Scientist: The nanobody covers a patch of helices and connecting loops on a DUF2789 domain-containing protein from Polynucleobacter.

The target is: MSMNNRTLEELFEQLGLSSQKIHMERYIERHQLKPGSNLPDAIYWAPDQKAFLIEAKAQDSEWSEVVDQLANLLIQK

The starting binder is: DVQLVESGGGLVQPGGSLRLSCAASGFTSSIPIMGWFRQAPGKEREFIGAINLKNGNTFYAVSVKGRFTISRDNSKNTLYLQMNSLRPEDTAVYYCAARDNGEEGDNYYDYWGQGTLVTVSS

The predicted pose of the binder on its target:
């Protein structure tokens, strides 16, 4: 486990999205993930976003916790 | 207007190397992502890889990982694709593309070059 946890803001920047709080809130509000589905397979990701998310999940990277956080936020709303 | 112009395509032998360039101009806002796609005759366009222009991180499709490298020259607004260990199946028209960070999270590639042909043949 990394000594430095990645933040949701850093994840949004990595995905090429605005990391301003209001923009992240709007993104989460407007995008849905079905419970039990695989985050990288959601239809709204661009190819580069999907490629990153697959890599971030497949190798237990420093991103794995924040990627799970994002998945939960996209489900819960 | 945003314009992307690819160059550097040509004929190369299997196992060879080639570097493609993408000259970008007309950017009116910060574009967060640039990338490369390819399309072989009779096939759908395939994502190759991309670079995040804010932090320099790169992402690759599995089919090219370890063989292709994306880099850029900030002073020239130029994106590069270094292709090593080329195979006949890498034969395609290669496209440079960019996506804007839309306000509502629209994550489609909006800007495309006209392509440069790469032929890998004996």
């Amino acid at each position: 486990m990394s000594m430095n946890n990645r933040t949701l803001e850093e994840l949004f920047e990595q995905l090429g999205l605005s990391s301003q709080k209001i923009h992240m809130e709007r993104y989460i509000e407007r995008h849905q993930l079905k419970p039990g589905s695989n985050l990288p397979d959601a239809i709204y990701w661009a190819p580069d976003q999907k490629a990153f998310l697959i890599e971030a999940k497949a190798q237990d990277s420093e991103w794995s916790e924040v990627v799970d956080q994002l998945a939960n936020l996209l489900i819960q709303k | 207007d945003v314009q992307l112009v690819e160059s550097g395509g040509g004929l190369v032998q299997p196992g060879g190397s080639l570097r493609l360039s993408c000259a970008a101009s007309g950017f009116t806002s910060s574009i967060p992502i640039m990338g490369w796609f390819r399309q072989a005759p009779g096939k759908e366009r395939e994502f190759i890889g991309a670079i995040n222009l804010k932090n320099g991180n790169t992402f690759y499709a599995v089919s090219v990982k370890g063989r292709f490298t994306i880099s850029r020259d900030n002073s020239k607004n130029t994106l590069y694709l270094q292709m090593n260990s080329l195979r006949p199946e890498d034969t395609a028209v290669y496209y440079c593309a960019a996506r804007d960070n839309g306000e509502e999270g629209d994550n489609y590639y909006d800007y495309w070059g006209q392509g440069t042909l790469v032929t890998v043949s004996s």

How are its variants compared?

Colleague: Each faces the template, the best design so far, which stays unless bettered. Nothing here is measured; all structures and outcomes are predictions. Residues are the binder's unless I assign them to the target.

Scientist: Which describes Arg99 to Ser with Glu104 to Ala: a stronger binder or a weaker one?

Colleague: A much weaker one, as predicted, with no reliable pose. In CDR3, Arg99 forms a salt bridge with target Asp48, and Glu104 with target Arg30. Small neutral side chains can supply neither, which probably explains the drop.

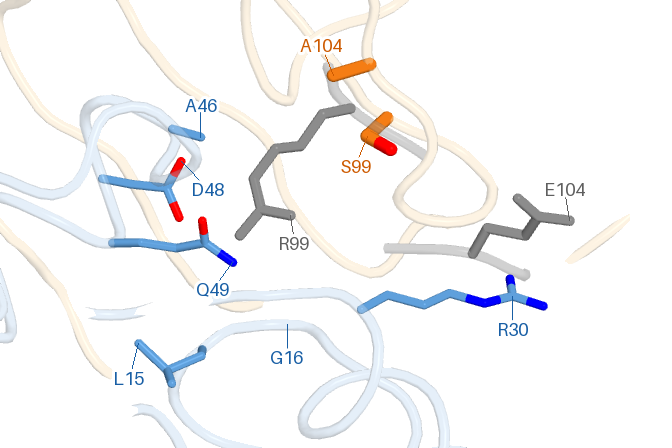
Arg99 to Ser and Glu104 to Ala on the template's pose, old side chains gray, new orange, and target residues, including Arg30 and Asp48, blue. Each close-up shows one of several predicted models, with close polar atoms joined by dashes; the text follows the consensus of the predictions, so the two can differ.

Scientist: Does Lys54 to Tyr with Asn101 to Met enhance binding?

Colleague: No, predicted binding is about the same. Neither residue at CDR2 position 54 holds a lasting contact. In CDR3, Met101 keeps the contact with target Leu17 and adds target Ser18, without evident benefit.

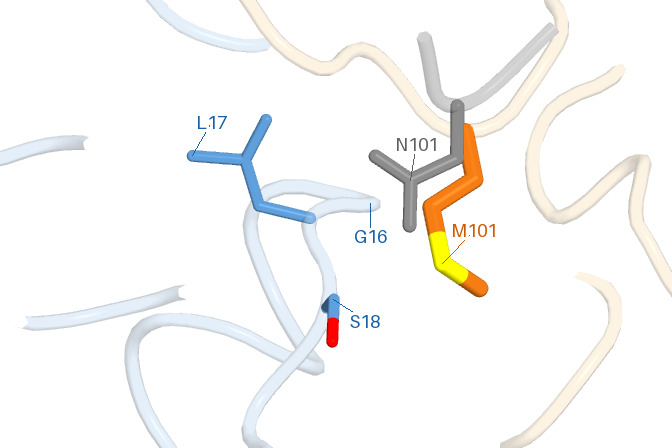
Asn101 to Met beside target Leu17 and Ser18.

Scientist: Weaker or stronger: Phe59 to Tyr with Gly102 to Tyr?

Colleague: Stronger in the prediction, so this becomes the template. In CDR2, Tyr59 still rests against target Phe52 and now hydrogen-bonds to target Gln14's side chain and backbone, though Asn52 and Asn55 lose their bonds to that residue. In CDR3, Tyr102 only grazes target Leu17. Tyr59's hydroxyl plausibly helps, but the substitutions aren't separated.

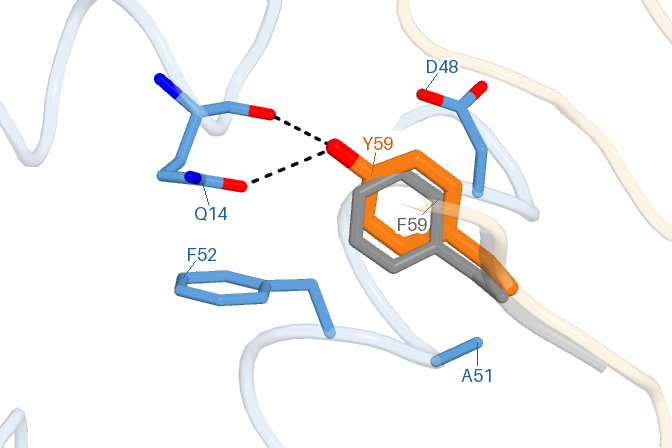
Phe59 to Tyr beside target Gln14 and Phe52.

Scientist: Is Arg99 to Lys with Tyr102 to Phe a stronger binder or a weaker one?

Colleague: A far weaker one, computationally, and its placement is uncertain. Arg99 engages both Asp48 and the Leu15 backbone on the target. Lysine keeps the charge but may not span both as arginine's forked tip does.

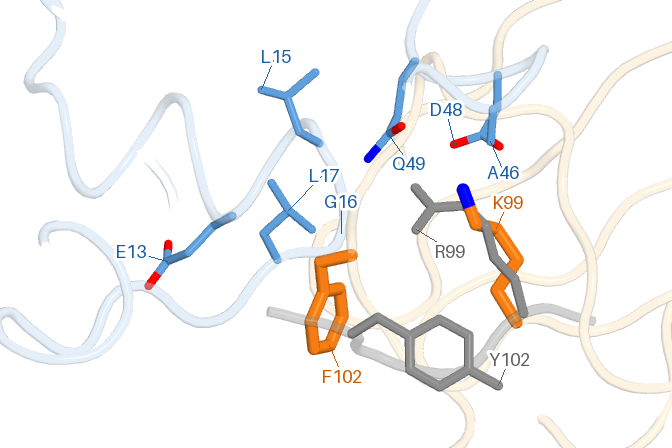
Arg99 to Lys and Tyr102 to Phe, overlaid near target Leu17 and Asp48.

Scientist: Does Asn52 to Asp with Glu103 to Gln improve binding?

Colleague: No, predicted binding falls sharply, leaving no dependable pose. Asn52 in CDR2 bonds to target Glu13's backbone, where an acid may be repelled. Neutralizing Glu103 in CDR3 also forfeits salt bridges to target Arg26 and Arg30.

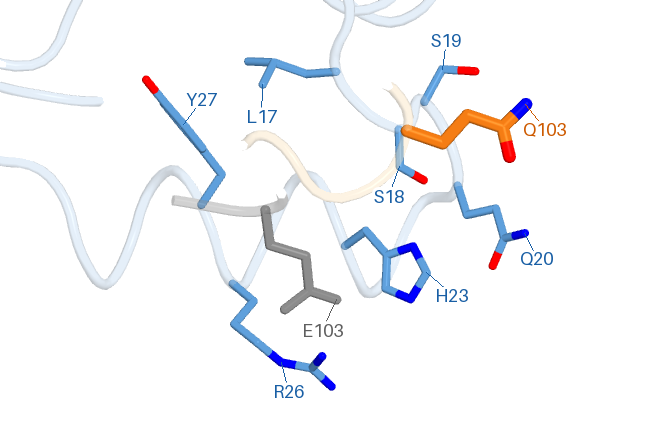
Glu103 to Gln, overlaid near target Arg26.

Scientist: Weaker or stronger: Glu104 to Leu with Asn107 to Ile?

Colleague: Much weaker, as modelled. Leu104 only brushes target Arg30 and His31, losing a salt bridge and a hydrogen bond. Ile107, also in CDR3, still lies against target Tyr44 and Trp45 but drops the bond to target Ile43's backbone. This patch seems to need polar partners.

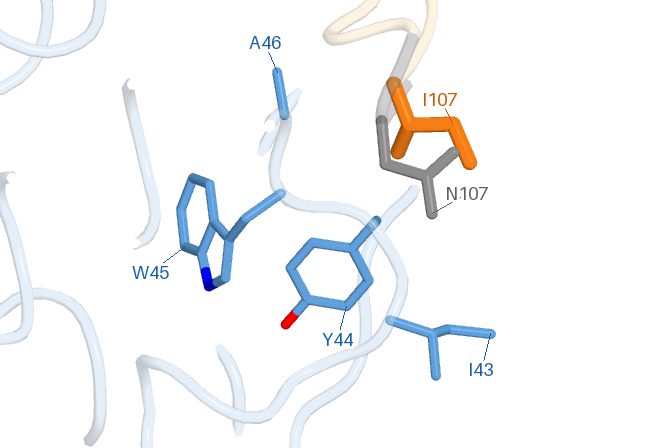
Asn107 to Ile beside target Ile43, Tyr44 and Trp45.

Scientist: Which fits Asn57 to Asp with Gly105 to Ser: stronger or weaker?

Colleague: Far weaker by prediction, with no settled pose. Aspartate may disrupt the hydrogen bond from CDR2's Asn57 to target Gln14, while serine may crowd CDR3 where Gly105 skims target Tyr27 and Tyr44.

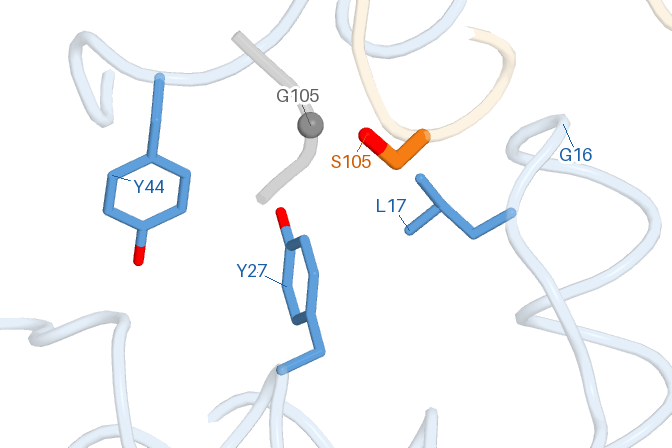
Gly105 to Ser, overlaid near target Tyr27 and Tyr44.

Scientist: Does Arg99 to Asn with Glu104 to Gln enhance binding?

Colleague: No, it greatly reduces expected binding, and the pose is unresolved. Amides can hydrogen-bond but cannot form the two salt bridges, suggesting that polarity alone is insufficient.

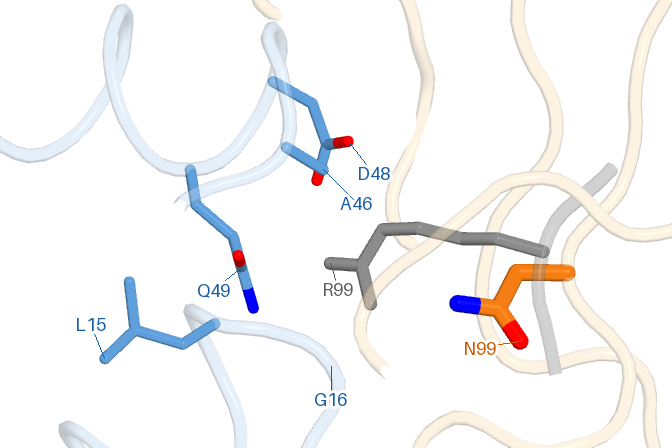
Arg99 to Asn, overlaid near target Asp48.

Scientist: Weaker or stronger: Gly105 to Trp with Asn107 to Val?

Colleague: Much weaker in the prediction, without a trustworthy pose. Tryptophan may not fit glycine's space, and valine lacks the amide that bonds to target Ile43's backbone.

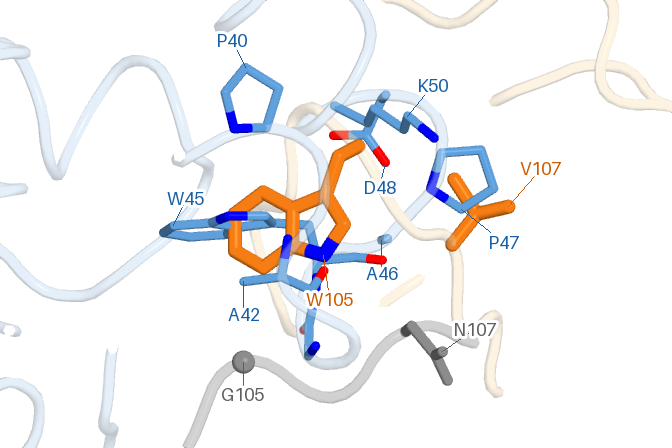
Gly105 to Trp and Asn107 to Val, overlaid near target Tyr44 and Trp45.

Scientist: Does Glu103 to Asp with Tyr109 to Glu make a stronger binder or a weaker one?

Colleague: A far weaker one is predicted, with no clear placement. Tyr109 in CDR3 hydrogen-bonds to target Asp48, which glutamate would likely repel. The shorter Asp103 may also struggle to reach the target's arginines.

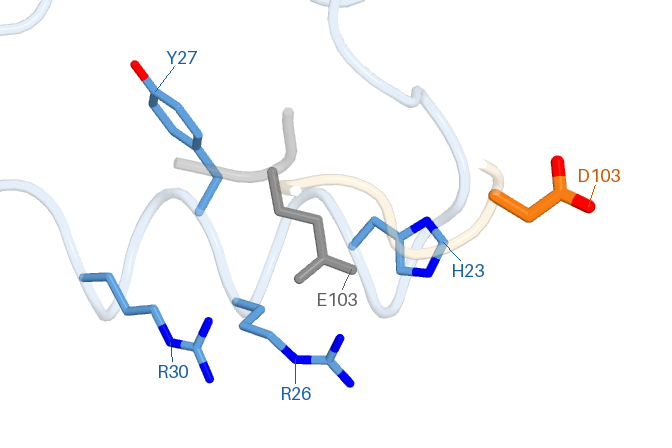
Glu103 to Asp, overlaid near target Arg26 and Arg30.

Scientist: Is binding enhanced by Tyr102 to Arg with Tyr109 to Pro?

Colleague: No, computed binding drops steeply, and no pose is convincing. Proline cannot replace the bond to target Asp48 and may distort CDR3. Arg102's contribution is unclear.

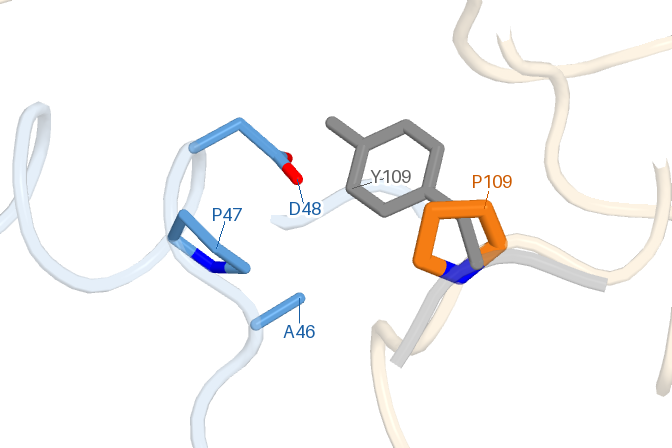
Tyr109 to Pro, overlaid near target Pro47 and Asp48.

Scientist: Weaker or stronger: Tyr59 to His with Arg99 to Gln?

Colleague: Far weaker, as modelled, with the pose in doubt. Glutamine gives up the charge facing target Asp48, and histidine may fall short of target Gln14.

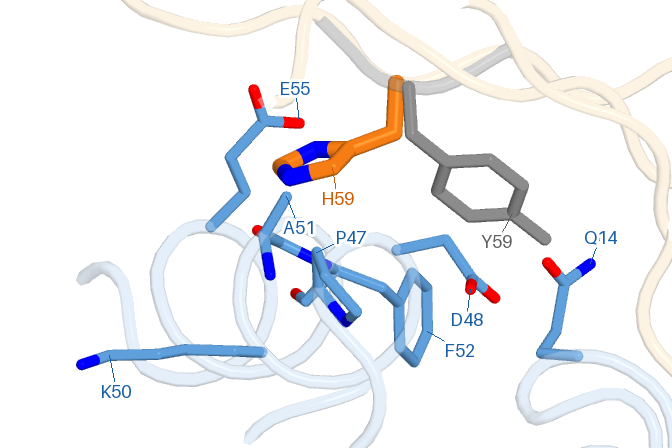
Tyr59 to His, overlaid near target Gln14 and Phe52.

Scientist: Which describes Tyr59 to Leu with Tyr109 to Phe: stronger or weaker?

Colleague: Much weaker by prediction, with no reliable arrangement. Both hydroxyls disappear, and presumably their hydrogen bonds to target Gln14 and Asp48 go too.

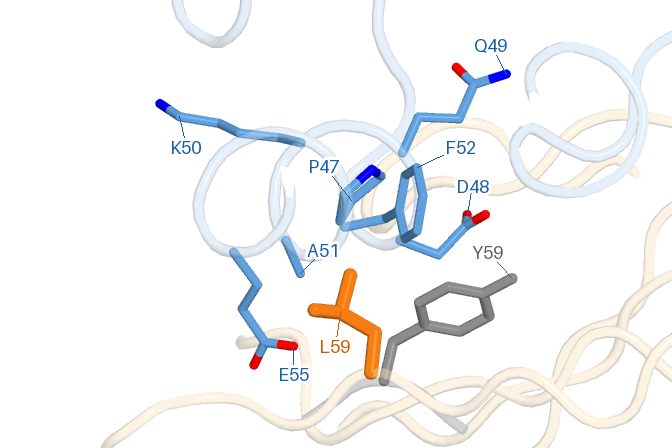
Tyr59 to Leu, overlaid near target Asp48 and Phe52.

Scientist: Does Asn52 to Phe with Asn101 to Val enhance binding?

Colleague: No, predicted binding is greatly reduced. Phe52 trades its bond to target Glu13's backbone for packing, Tyr59 loses its bond to target Gln14's backbone, and Pro32 and Ile33 in CDR1 leave target Gly16. New contacts from Val101, Lys54 and Asn55 apparently cannot compensate.

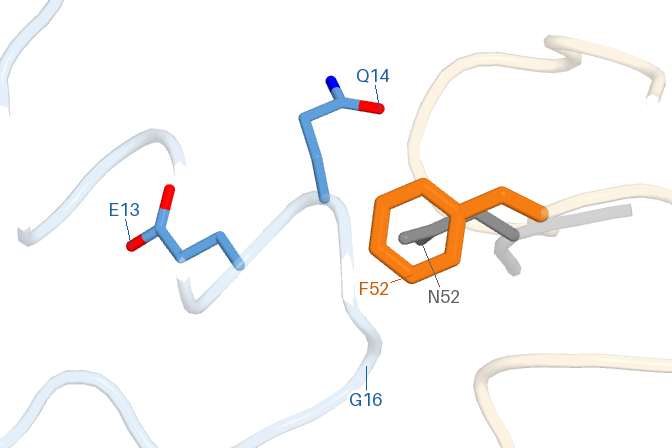
Asn52 to Phe beside target Glu13 and Gln14.

Scientist: Weaker or stronger: Asn55 to Thr with Asn101 to Leu?

Colleague: Stronger, as computed, and both carry forward. Thr55 in CDR2 settles against target Gln14, and Leu101 against target Leu17 and Ser18. Asn52 regains its bond to target Gln14's backbone and Lys54 pairs with target Glu13, though Tyr59 and Asn107 give up some contact. A closer fit along this stretch may explain the gain.

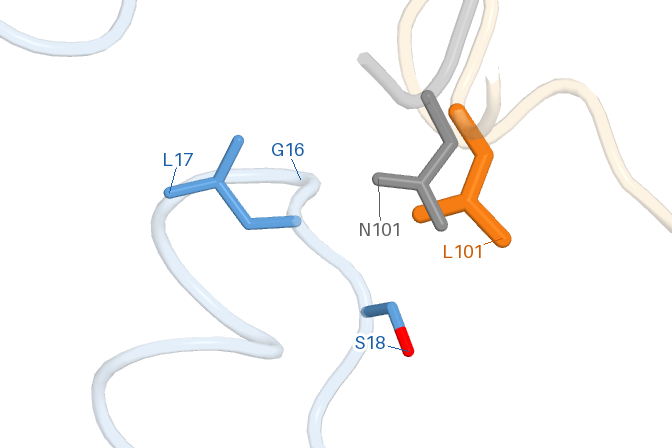
Asn101 to Leu beside target Leu17 and Ser18.

Scientist: Is Tyr102 to Gly with Tyr108 to Lys a stronger binder or a weaker one?

Colleague: A stronger one by prediction, making it the template. Neither CDR3 position touches the target consistently, before or after. Tyr109 gains packing against target Asp48, while Lys54 loses its salt bridge. The contacts don't explain this result.

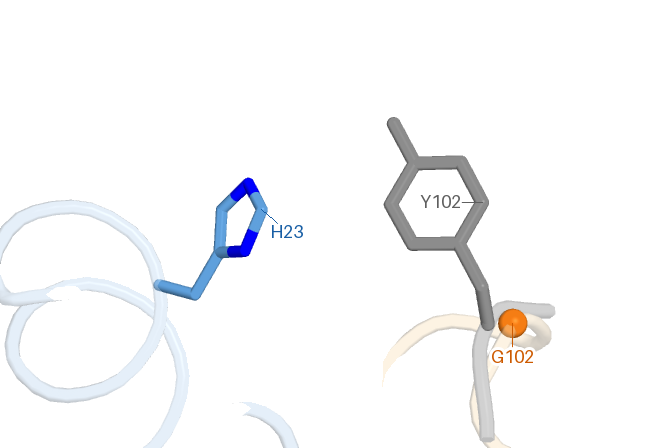
Tyr102 to Gly with target His23.

Scientist: Does Thr55 to Glu with Asn107 to Met improve binding?

Colleague: No, modelled binding is far weaker. Glu55 sits near target Glu13, probably repelling it, although Lys54 regains its salt bridge there. Met107 rests on target Tyr44 but loses asparagine's hydrogen bonds to the target's Tyr27, Gln49 and Tyr44 backbone.

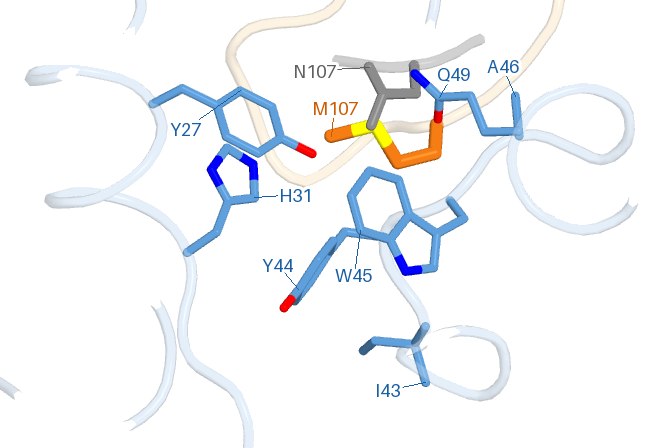
Asn107 to Met beside target Tyr27, Tyr44 and Gln49.

Scientist: Weaker or stronger: Leu101 to His with Tyr109 to Gly?

Colleague: Much weaker in the prediction. Position 101 shifts from target Leu17 to target Gly16, and Gly109 lets go of target Asp48. Thr55 and Asn107 also lose contacts, suggesting wider loosening, even though Phe47 now reaches target Ala51.

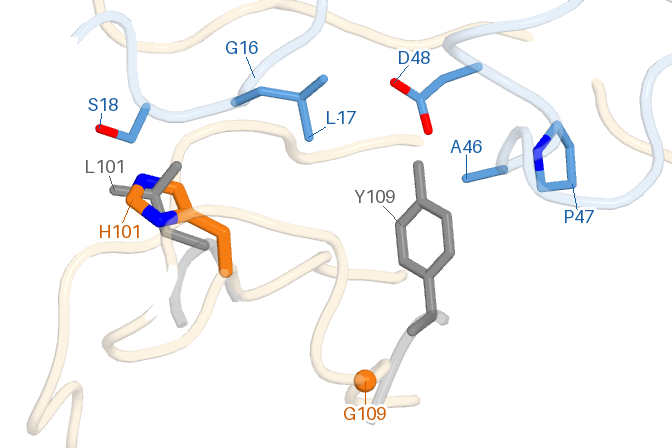
Leu101 to His and Tyr109 to Gly beside target Leu17 and Asp48.

Scientist: Which design is best overall?

Colleague: The one carrying Asn55 to Thr, Phe59 to Tyr, Asn101 to Leu and Tyr108 to Lys, with position 102 back at glycine. It is predicted to bind far better than the start, with a confidently modelled interface.

Its sequence is: DVQLVESGGGLVQPGGSLRLSCAASGFTSSIPIMGWFRQAPGKEREFIGAINLKTGNTYYAVSVKGRFTISRDNSKNTLYLQMNSLRPEDTAVYYCAARDLGEEGDNKYDYWGQGTLVTVSS

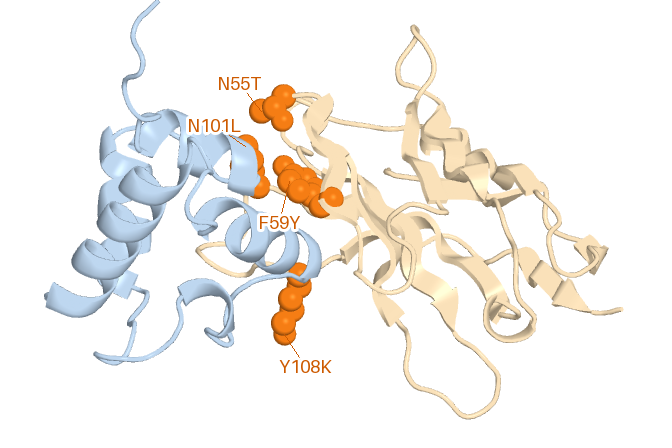
The final complex, target pale blue and binder pale orange, with side chains that differ from the start as orange spheres.

Scientist: What does this target want from a binder?

Colleague: Paired substitutions make individual credit tentative, but the predictions favor matched charges and hydrogen bonds. In CDR3, that means Arg99 and Tyr109 at target Asp48, Glu104 at target Arg30, a small Gly105, a polar Asn107, and leucine at 101 against target Leu17. In CDR2, they favor Asn52, Thr55, Asn57 and Tyr59 bonding around target Gln14.

The unvaried support comes from Pro32 and Ile33 on target Gly16, framework Phe37 and Phe47 on target Pro47, and Lys65 pairing with target Glu55. The predictions disfavor designs that replace Arg99, even with lysine, put acids near target Glu13 or Asp48, or exchange hydrogen-bonding groups for hydrophobic bulk at 52 or 107.